Target, a DUF982 domain-containing protein from Paracoccus litorisediminis: MIEISWGKPLTLVVTESGDTQKISTIEQAKYWLRKRWPVVDDARQRALAAVESAMECMLPVQVARKAFENAAQSAGFRTADLA

Starting antibody Fv, numbered sequentially along each chain: VH: EVQLVESGGGLVKPGGSLKLSCAASGFSVGEYYISWVRQTPEKRLEWVAMISVTGGKTYYPDSVKGRFTISRDNAKNTLYLQMSSLRSEDTAMYYCARIKYLNALGYWGQGTLVTVSS VL: DIQMTQSPASQSASLGESVTITCLASQTIDEDLAWYQQKPGKSPQLLIYAADELEDGVPSRFSGSGSGTKFSFKISSLQAEDFVSYYCQQTMNIPNTFGGGTKLEIK

Predicted starting complex, target first:
Amino acid sequence: MIEISWGKPLTLVVTESGDTQKISTIEQAKYWLRKRWPVVDDARQRALAAVESAMECMLPVQVARKAFENAAQSAGFRTADLA
Amino acid sequence: EVQLVESGGGLVKPGGSLKLSCAASGFSVGEYYISWVRQTPEKRLEWVAMISVTGGKTYYPDSVKGRFTISRDNAKNTLYLQMSSLRSEDTAMYYCARIKYLNALGYWGQGTLVTVSS
Amino acid sequence: DIQMTQSPASQSASLGESVTITCLASQTIDEDLAWYQQKPGKSPQLLIYAADELEDGVPSRFSGSGSGTKFSFKISSLQAEDFVSYYCQQTMNIPNTFGGGTKLEIK
């Protein structure tokens, strides 16, 4: 299956030393939310639901992207340059 | 390296209060979700408090809600658990633990014992 | 609250054998489950998160599987240091409830 790009990559700062991770597709976002997320909170649950809906073409990709950004903020990620 | 050191446990009578501390090193307490987990004499593990990254949100199970308050002091890199209206069923070893992934607790302190007895 | 039913409560086994410990959730928790080891007199130590992701430094003889409501934890080729206690924890919903524990004893 072709992964669904959501535009410019979102860059998360994932360590105190400044290491980063780029998230470029809905499928990458789903993987991080399911397997590499620091916390399970309401914002993470909303982001996962939005990402899954967007994968099924039931929600615009940019809505899922915003939900993911909100979850990242709630989880304590510093986000590098967001366009 | 990540370290968590609990203190402040002791013997207290029912209805009493106690404040536990968790001194952290190797990470900033303001950048991670951190929890208190207790282990009863029957060896049951019970999650009892969690504080969010910004310290703006706190979470408790119904069994301690209204009686326990988690807080942090970022300048001292320390977490606290204020316990009040203590009951005999609150007797446990209390651990401070930092989340690593998905609320899973990757780093634990050694624990501090709280005994609630007349 | 989500109830976690862990079985067995205790298990005897010999060195070199394999054992499986099971946790059942009272409702779906997707893959949000962790497994812990606890040695006597020590705090719990994370072994597995997200049902099947091995924590760094954990020997490969430990594994986890499952999704939804049924989860398994397996130790292959038991070593002497493995005869301690194990706990599961659901991590999907607060309160993040633990299973009742399994004490593994050497025959």

All structures and binding outcomes described here were predicted by computation, and none was measured.

## Heavy Thr54 to Arg

Heavy Thr54, in CDR-H2, had no assignable contacts because the starting design could not be placed reliably on the target. Under its replacement by Arg, predicted affinity moved sharply upward, and this mutant became the parent sequence.

The arginine hydrogen-bonded to the backbone of target Gly76 and lay against target Arg78. Its reach probably supplied an anchor worth more than the cost of bringing like charges together.

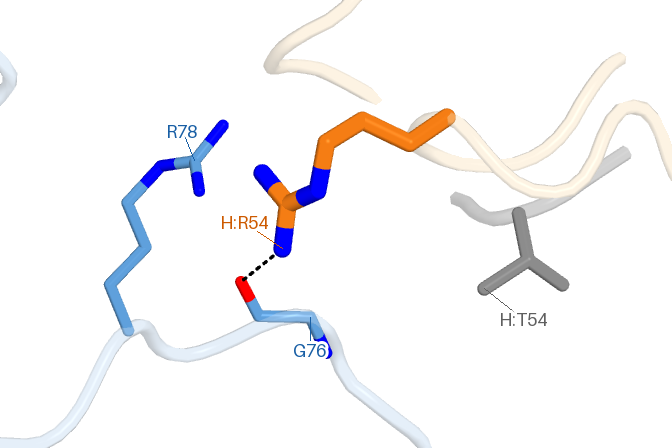
Heavy Thr54 to Arg beside target Gly76 and Arg78, with the old side chain gray, the new one orange and target residues blue. Dashes in these pictures mark polar contacts in a single prediction; a bond that most other predictions lack is treated as absent in the text.

## Heavy Tyr101 to Met

Heavy Tyr101, in CDR-H3, rested against target Arg36. The affinity prediction for Met was a decline from the parent sequence, so Tyr stayed.

Methionine touched target Arg36 and Trp37, but CDR-H1 contacts shifted. Heavy Tyr32 and Tyr33 gained hydrogen bonds, while heavy Ser28 lost its backbone bond to target Glu16 and heavy Glu31 lost its salt bridge to target Arg78. Those losses may have outweighed the gains.

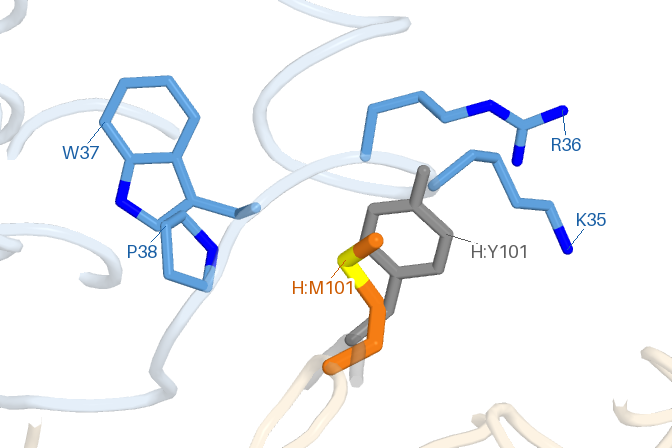
Heavy Tyr101 to Met, with target Lys35, Arg36, Trp37 and Pro38.

## Heavy Tyr33 to Trp

In CDR-H1, heavy Tyr33 lay on target Val39 and hydrogen-bonded to the backbone of target Ser74. Relative to the parent sequence, modelled binding improved with Trp, which was carried forward.

The larger ring covered target Val39 and Ala75 and bonded to the latter's backbone. Heavy Tyr32, Val53 and Asn103 also gained contacts with target Glu16, Gly76 and Pro38, respectively, suggesting that the indole seated the heavy-chain loops more snugly.

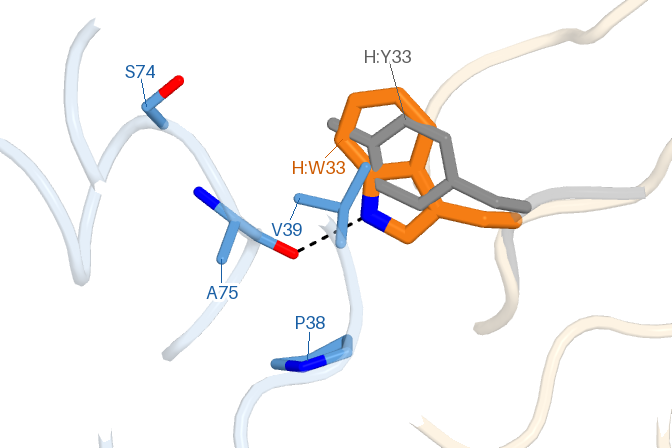
Heavy Tyr33 to Trp, with target Pro38, Val39, Ser74 and Ala75.

## Heavy Glu31 to Ser

Heavy Glu31, in CDR-H1, touched target Glu16 and formed a salt bridge with target Arg78. With Ser, predicted binding weakened, and Glu was retained.

Serine still touched target Glu16 but could not replace the bridge. The close approach of heavy Arg54's charge to target Arg78 also disappeared, yet that relief apparently did not make up for the lost pairing.

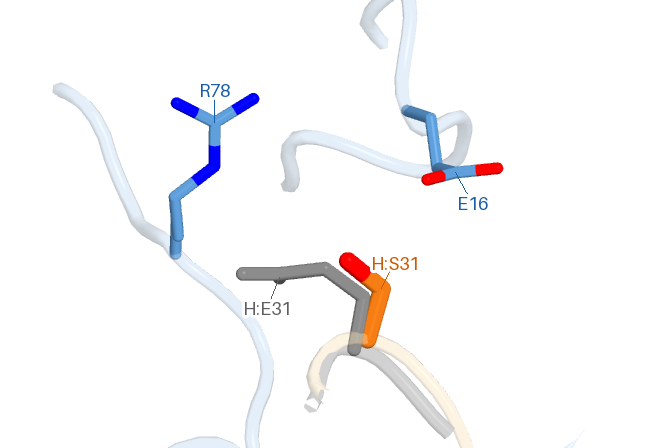
Heavy Glu31 to Ser, with target Glu16 and Arg78.

## Heavy Phe27 to Arg

Heavy Phe27, in CDR-H1, only grazed target Glu16. Under the replacement by Arg, computed affinity moved downward, and the mutant was set aside.

Arginine formed a salt bridge with target Glu16, and heavy Lys57 gained a hydrogen bond to target Ser74. However, heavy Ser28 lost a hydrogen bond to that same glutamate, and CDR-H3 lost packing against target Lys35 and Val39. The phenylalanine may have supported a loop shape that mattered more than the added bridge.

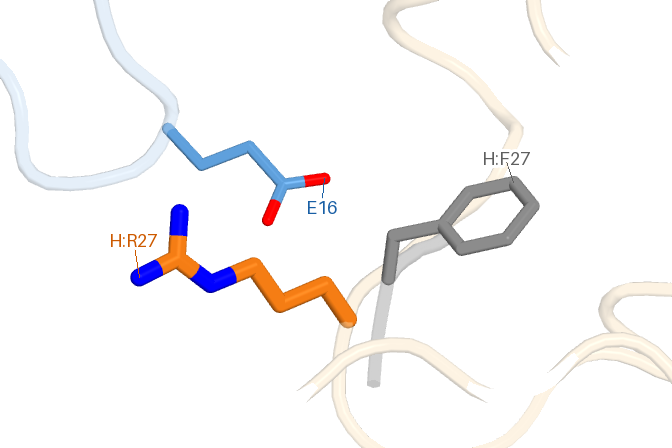
Heavy Phe27 to Arg, with target Glu16.

## Light Ala50 to Trp

Light Ala50, in CDR-L2, made marginal contact with target Arg34 and Lys35. The affinity prediction for Trp was a steep decline from the parent sequence, so Ala stayed.

The mutant had no reliable placement, leaving no contacts to explain the result. One possibility is that the indole was too large for the space beside the target helix.

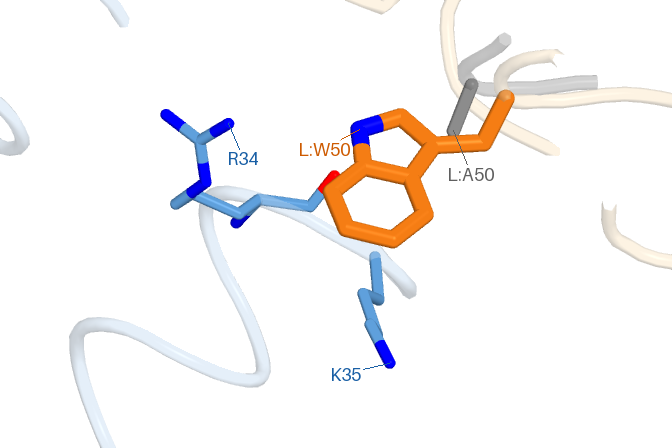
Light Ala50 to Trp, with target Arg34 and Lys35.

## Heavy Asn103 to Asp

Heavy Asn103, in CDR-H3, paired backbone to backbone with target Pro38, leaned on target Val39 and hydrogen-bonded to the backbone of target Val40. Relative to the parent sequence, predicted binding deteriorated greatly with Asp, which was not kept.

The hydrogen bonds survived and only the packing was lost, which hardly explains so large a drop. Stripping water from a charged carboxylate beside this nonpolar stretch may have been costly.

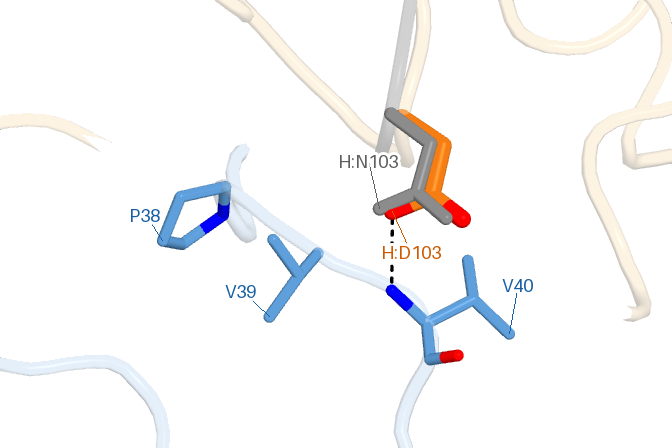
Heavy Asn103 to Asp, with target Pro38, Val39 and Val40.

## Heavy Val53 to Phe

Heavy Val53, in CDR-H2, sat against target Gly76. With Phe, modelled binding weakened severely, and Val remained.

The ring touched target Ala75 as well as Gly76, but heavy Arg54 and Asn103 lost their hydrogen bonds to target Gly76 and Pro38, and heavy Glu31 lost its salt bridge. The extra bulk probably wedged a close fit apart.

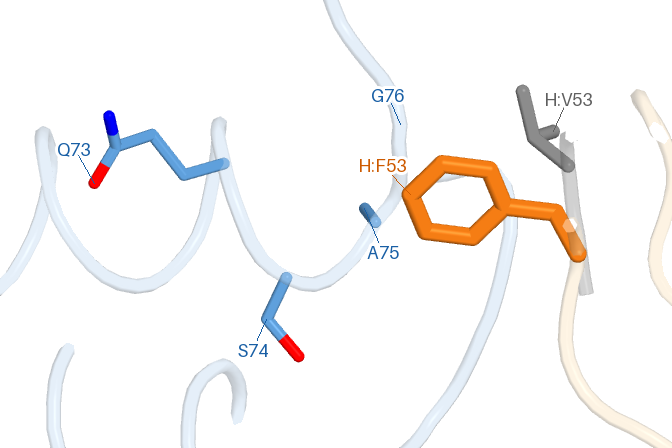
Heavy Val53 to Phe, with target Gln73, Ser74, Ala75 and Gly76.

## Heavy Arg54 to Asp

Heavy Arg54 bonded to the backbone of target Gly76 and lay against the similarly charged target Arg78. Under the replacement by Asp, predicted affinity moved downward, so Arg stayed.

Despite its complementary charge, aspartate found no lasting partner. Heavy Glu31 also lost its salt bridge, and heavy Asn103 its packing against target Val39. Since Thr and Asp are both short, reach seemed more important here than charge matching.

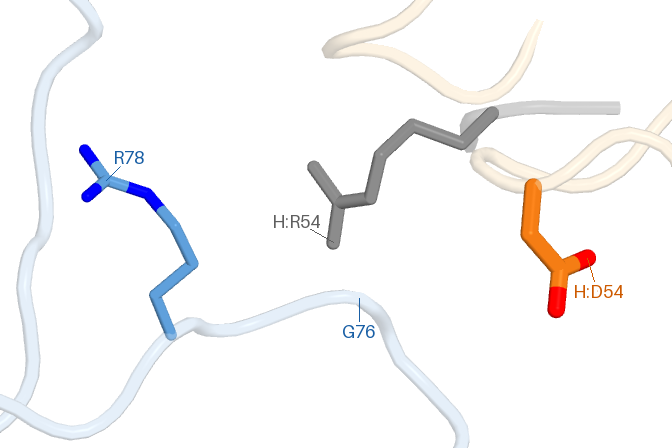
Heavy Arg54 to Asp, with target Gly76 and Arg78.

## Heavy Asn103 to Pro

Heavy Asn103 held the backbone of target Pro38 and Val40 while touching target Val39. For Pro, the affinity prediction was a large decline from the parent sequence, and Asn was again retained.

No dependable complex emerged. Proline lacks both a backbone amide hydrogen and a polar side chain, and it restricts loop shape, so it probably disrupted the pairing with the target loop.

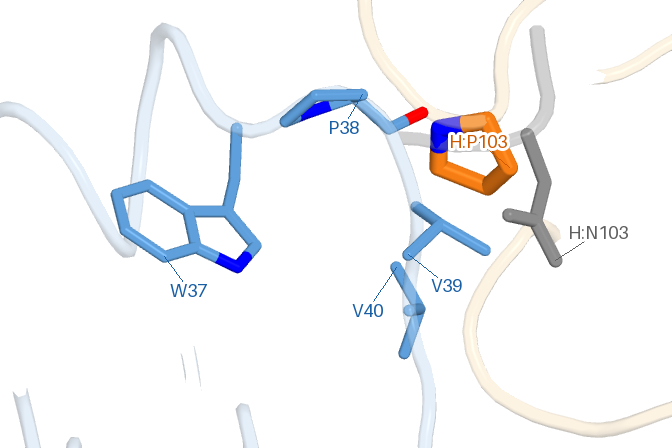
Heavy Asn103 to Pro, laid onto the parent sequence's pose, with target Trp37, Pro38, Val39 and Val40.

## Light Asp32 to Leu

Light Asp32, in CDR-L1, formed a salt bridge with target Arg44. Relative to the parent sequence, computed binding improved with Leu, and the replacement was carried forward.

Leucine gave up the bridge and settled against target Val40. Light Tyr49 gained a hydrogen bond to the backbone of target Lys35, while heavy Asn103 lost its packing against target Val39. Covering a nonpolar side chain was plausibly worth more than a charge pair competing with water.

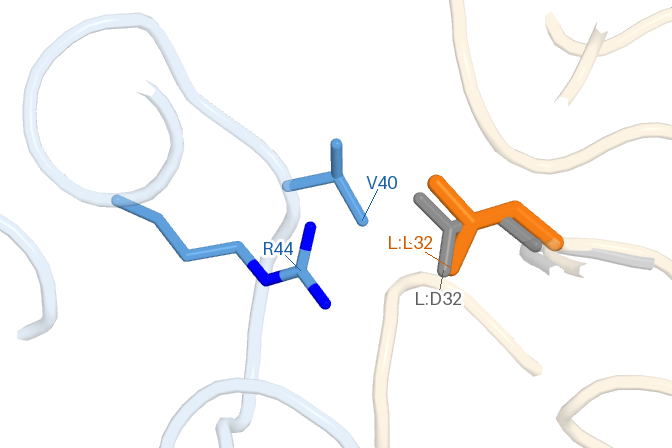
Light Asp32 to Leu, with target Val40 and Arg44.

## Light Met92 to Arg

Light Met92, in CDR-L3, brushed target Val40 and Gln45. With Arg, predicted binding held roughly steady, and the parent sequence stood.

Arginine made fuller contact with target Gln45, but this probably peripheral site offered little return.

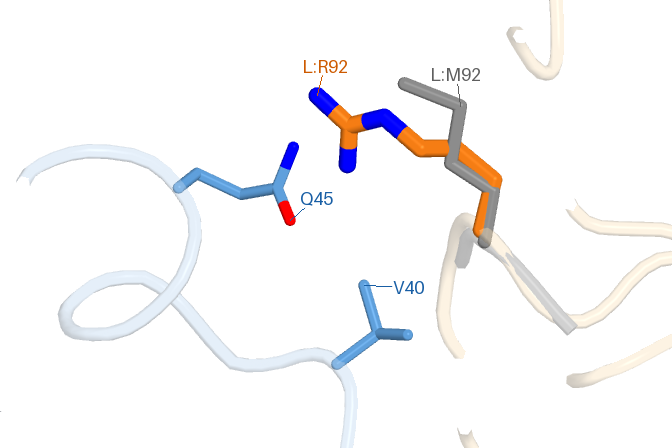
Light Met92 to Arg, with target Val40 and Gln45.

## Heavy Lys57 to Arg

Heavy Lys57, in CDR-H2, had no consistent contact with the target. Under the replacement by Arg, expected affinity scarcely moved, so Lys stayed.

Arginine hydrogen-bonded to the backbone and side chain of target Ser74. The cost of immobilizing a flexible, hydrated side chain may have cancelled the benefit.

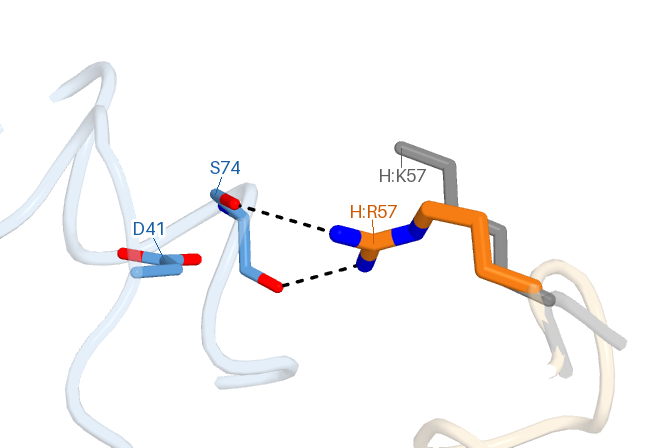
Heavy Lys57 to Arg, with target Asp41 and Ser74.

## Heavy Tyr32 to Asn

Heavy Tyr32, in CDR-H1, rested against target Glu16. The affinity prediction for Asn showed no real departure from the parent sequence, and Tyr was kept.

Asparagine only skimmed the glutamate, suggesting that the ring's packing was dispensable when a small polar residue took its place.

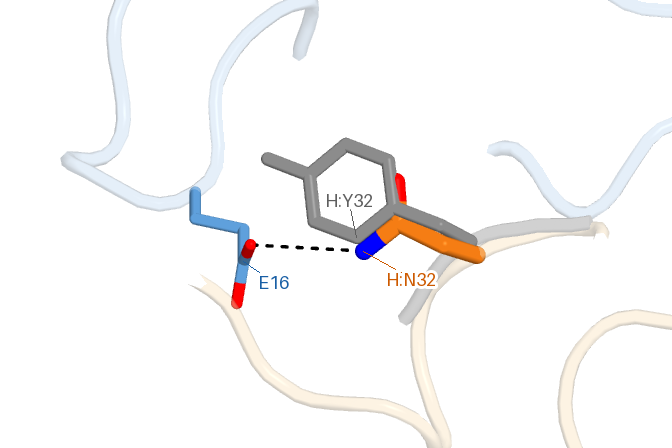
Heavy Tyr32 to Asn, with target Glu16.

## Heavy Tyr32 to Leu

The same heavy Tyr32, lying against target Glu16, was replaced by Leu. Relative to the parent sequence, modelled binding deteriorated sharply, and the mutant was dropped.

Leucine also only skimmed the glutamate, but now heavy Ser28 lost its hydrogen bonds to target Glu16, and heavy Glu31 its bridge to target Arg78. New packing by heavy Trp33 and Asn103 did not compensate. Because Asn was tolerated, the likely cause was a branched, nonpolar side chain disturbing CDR-H1.

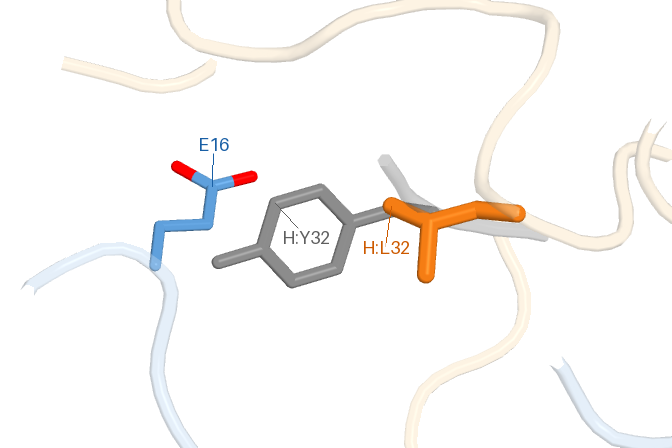
Heavy Tyr32 to Leu, with target Glu16.

## Light Thr91 to Ser

Light Thr91, in CDR-L3, lay just within reach of target Val40. With Ser, predicted binding held about steady, and Thr remained.

Serine made the same faint contact. Heavy Ile99 and Asn103 gained packing against target Val39 while light Tyr49 lost its bond to target Lys35, changes that may have offset each other.

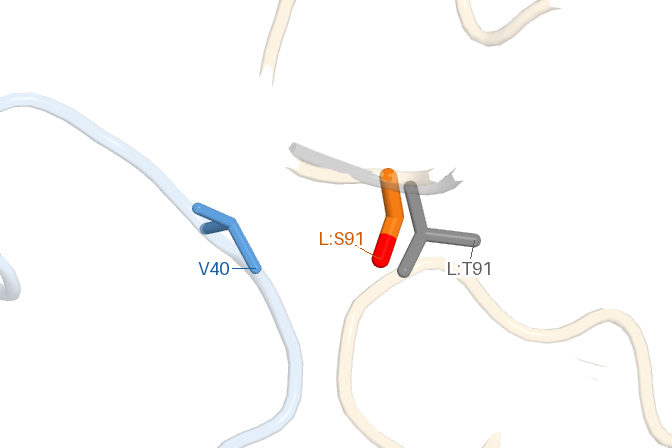
Light Thr91 to Ser, with target Val40.

## The final design and what the target favored

The best design carried heavy Thr54 to Arg, heavy Tyr33 to Trp and light Asp32 to Leu. It had a confidently modelled interface and was predicted to bind far better than the starting Fv.

Final sequence: VH: EVQLVESGGGLVKPGGSLKLSCAASGFSVGEYWISWVRQTPEKRLEWVAMISVRGGKTYYPDSVKGRFTISRDNAKNTLYLQMSSLRSEDTAMYYCARIKYLNALGYWGQGTLVTVSS VL: DIQMTQSPASQSASLGESVTITCLASQTIDELLAWYQQKPGKSPQLLIYAADELEDGVPSRFSGSGSGTKFSFKISSLQAEDFVSYYCQQTMNIPNTFGGGTKLEIK

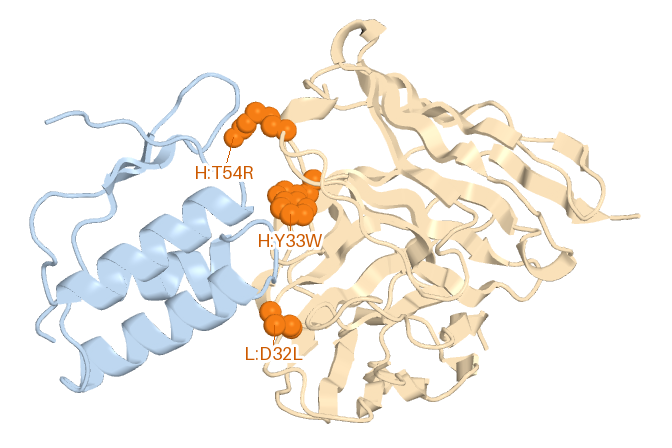
The final complex, with the target pale blue, the binder pale orange and side chains that differ from the start as orange spheres.

The predictions favored nonpolar cover and backbone hydrogen bonds along the target loop from Trp37 to Val40. That meant a large aromatic at heavy 33, a hydrophobic residue at light 32 and neutral Asn at heavy 103. Heavy Leu102, never varied, also gripped this loop. Around target Gly76 and Arg78, they favored compact Val at heavy 53, long hydrogen-bonding Arg at heavy 54 and an acid at heavy 31.

Target Glu16 was held by heavy Ser28, with either Tyr or Asn acceptable at heavy 32. Light Glu31 paired with target Arg34, light Asp52 and Glu53 with target Lys35, and light Tyr49 bonded to target Lys35 and Arg36, although none of these light positions was tested.

The predictions argued against bulky rings at heavy 53 or light 50, Asp or Pro at heavy 103, short side chains at heavy 54, Leu at heavy 32, Arg at heavy 27 and Met at heavy 101. Added contacts at heavy 57 and light 92 earned little, and replacements that cost the CDR-H1 bonds to target Glu16 or Arg78 generally fared worse, whatever they gained locally.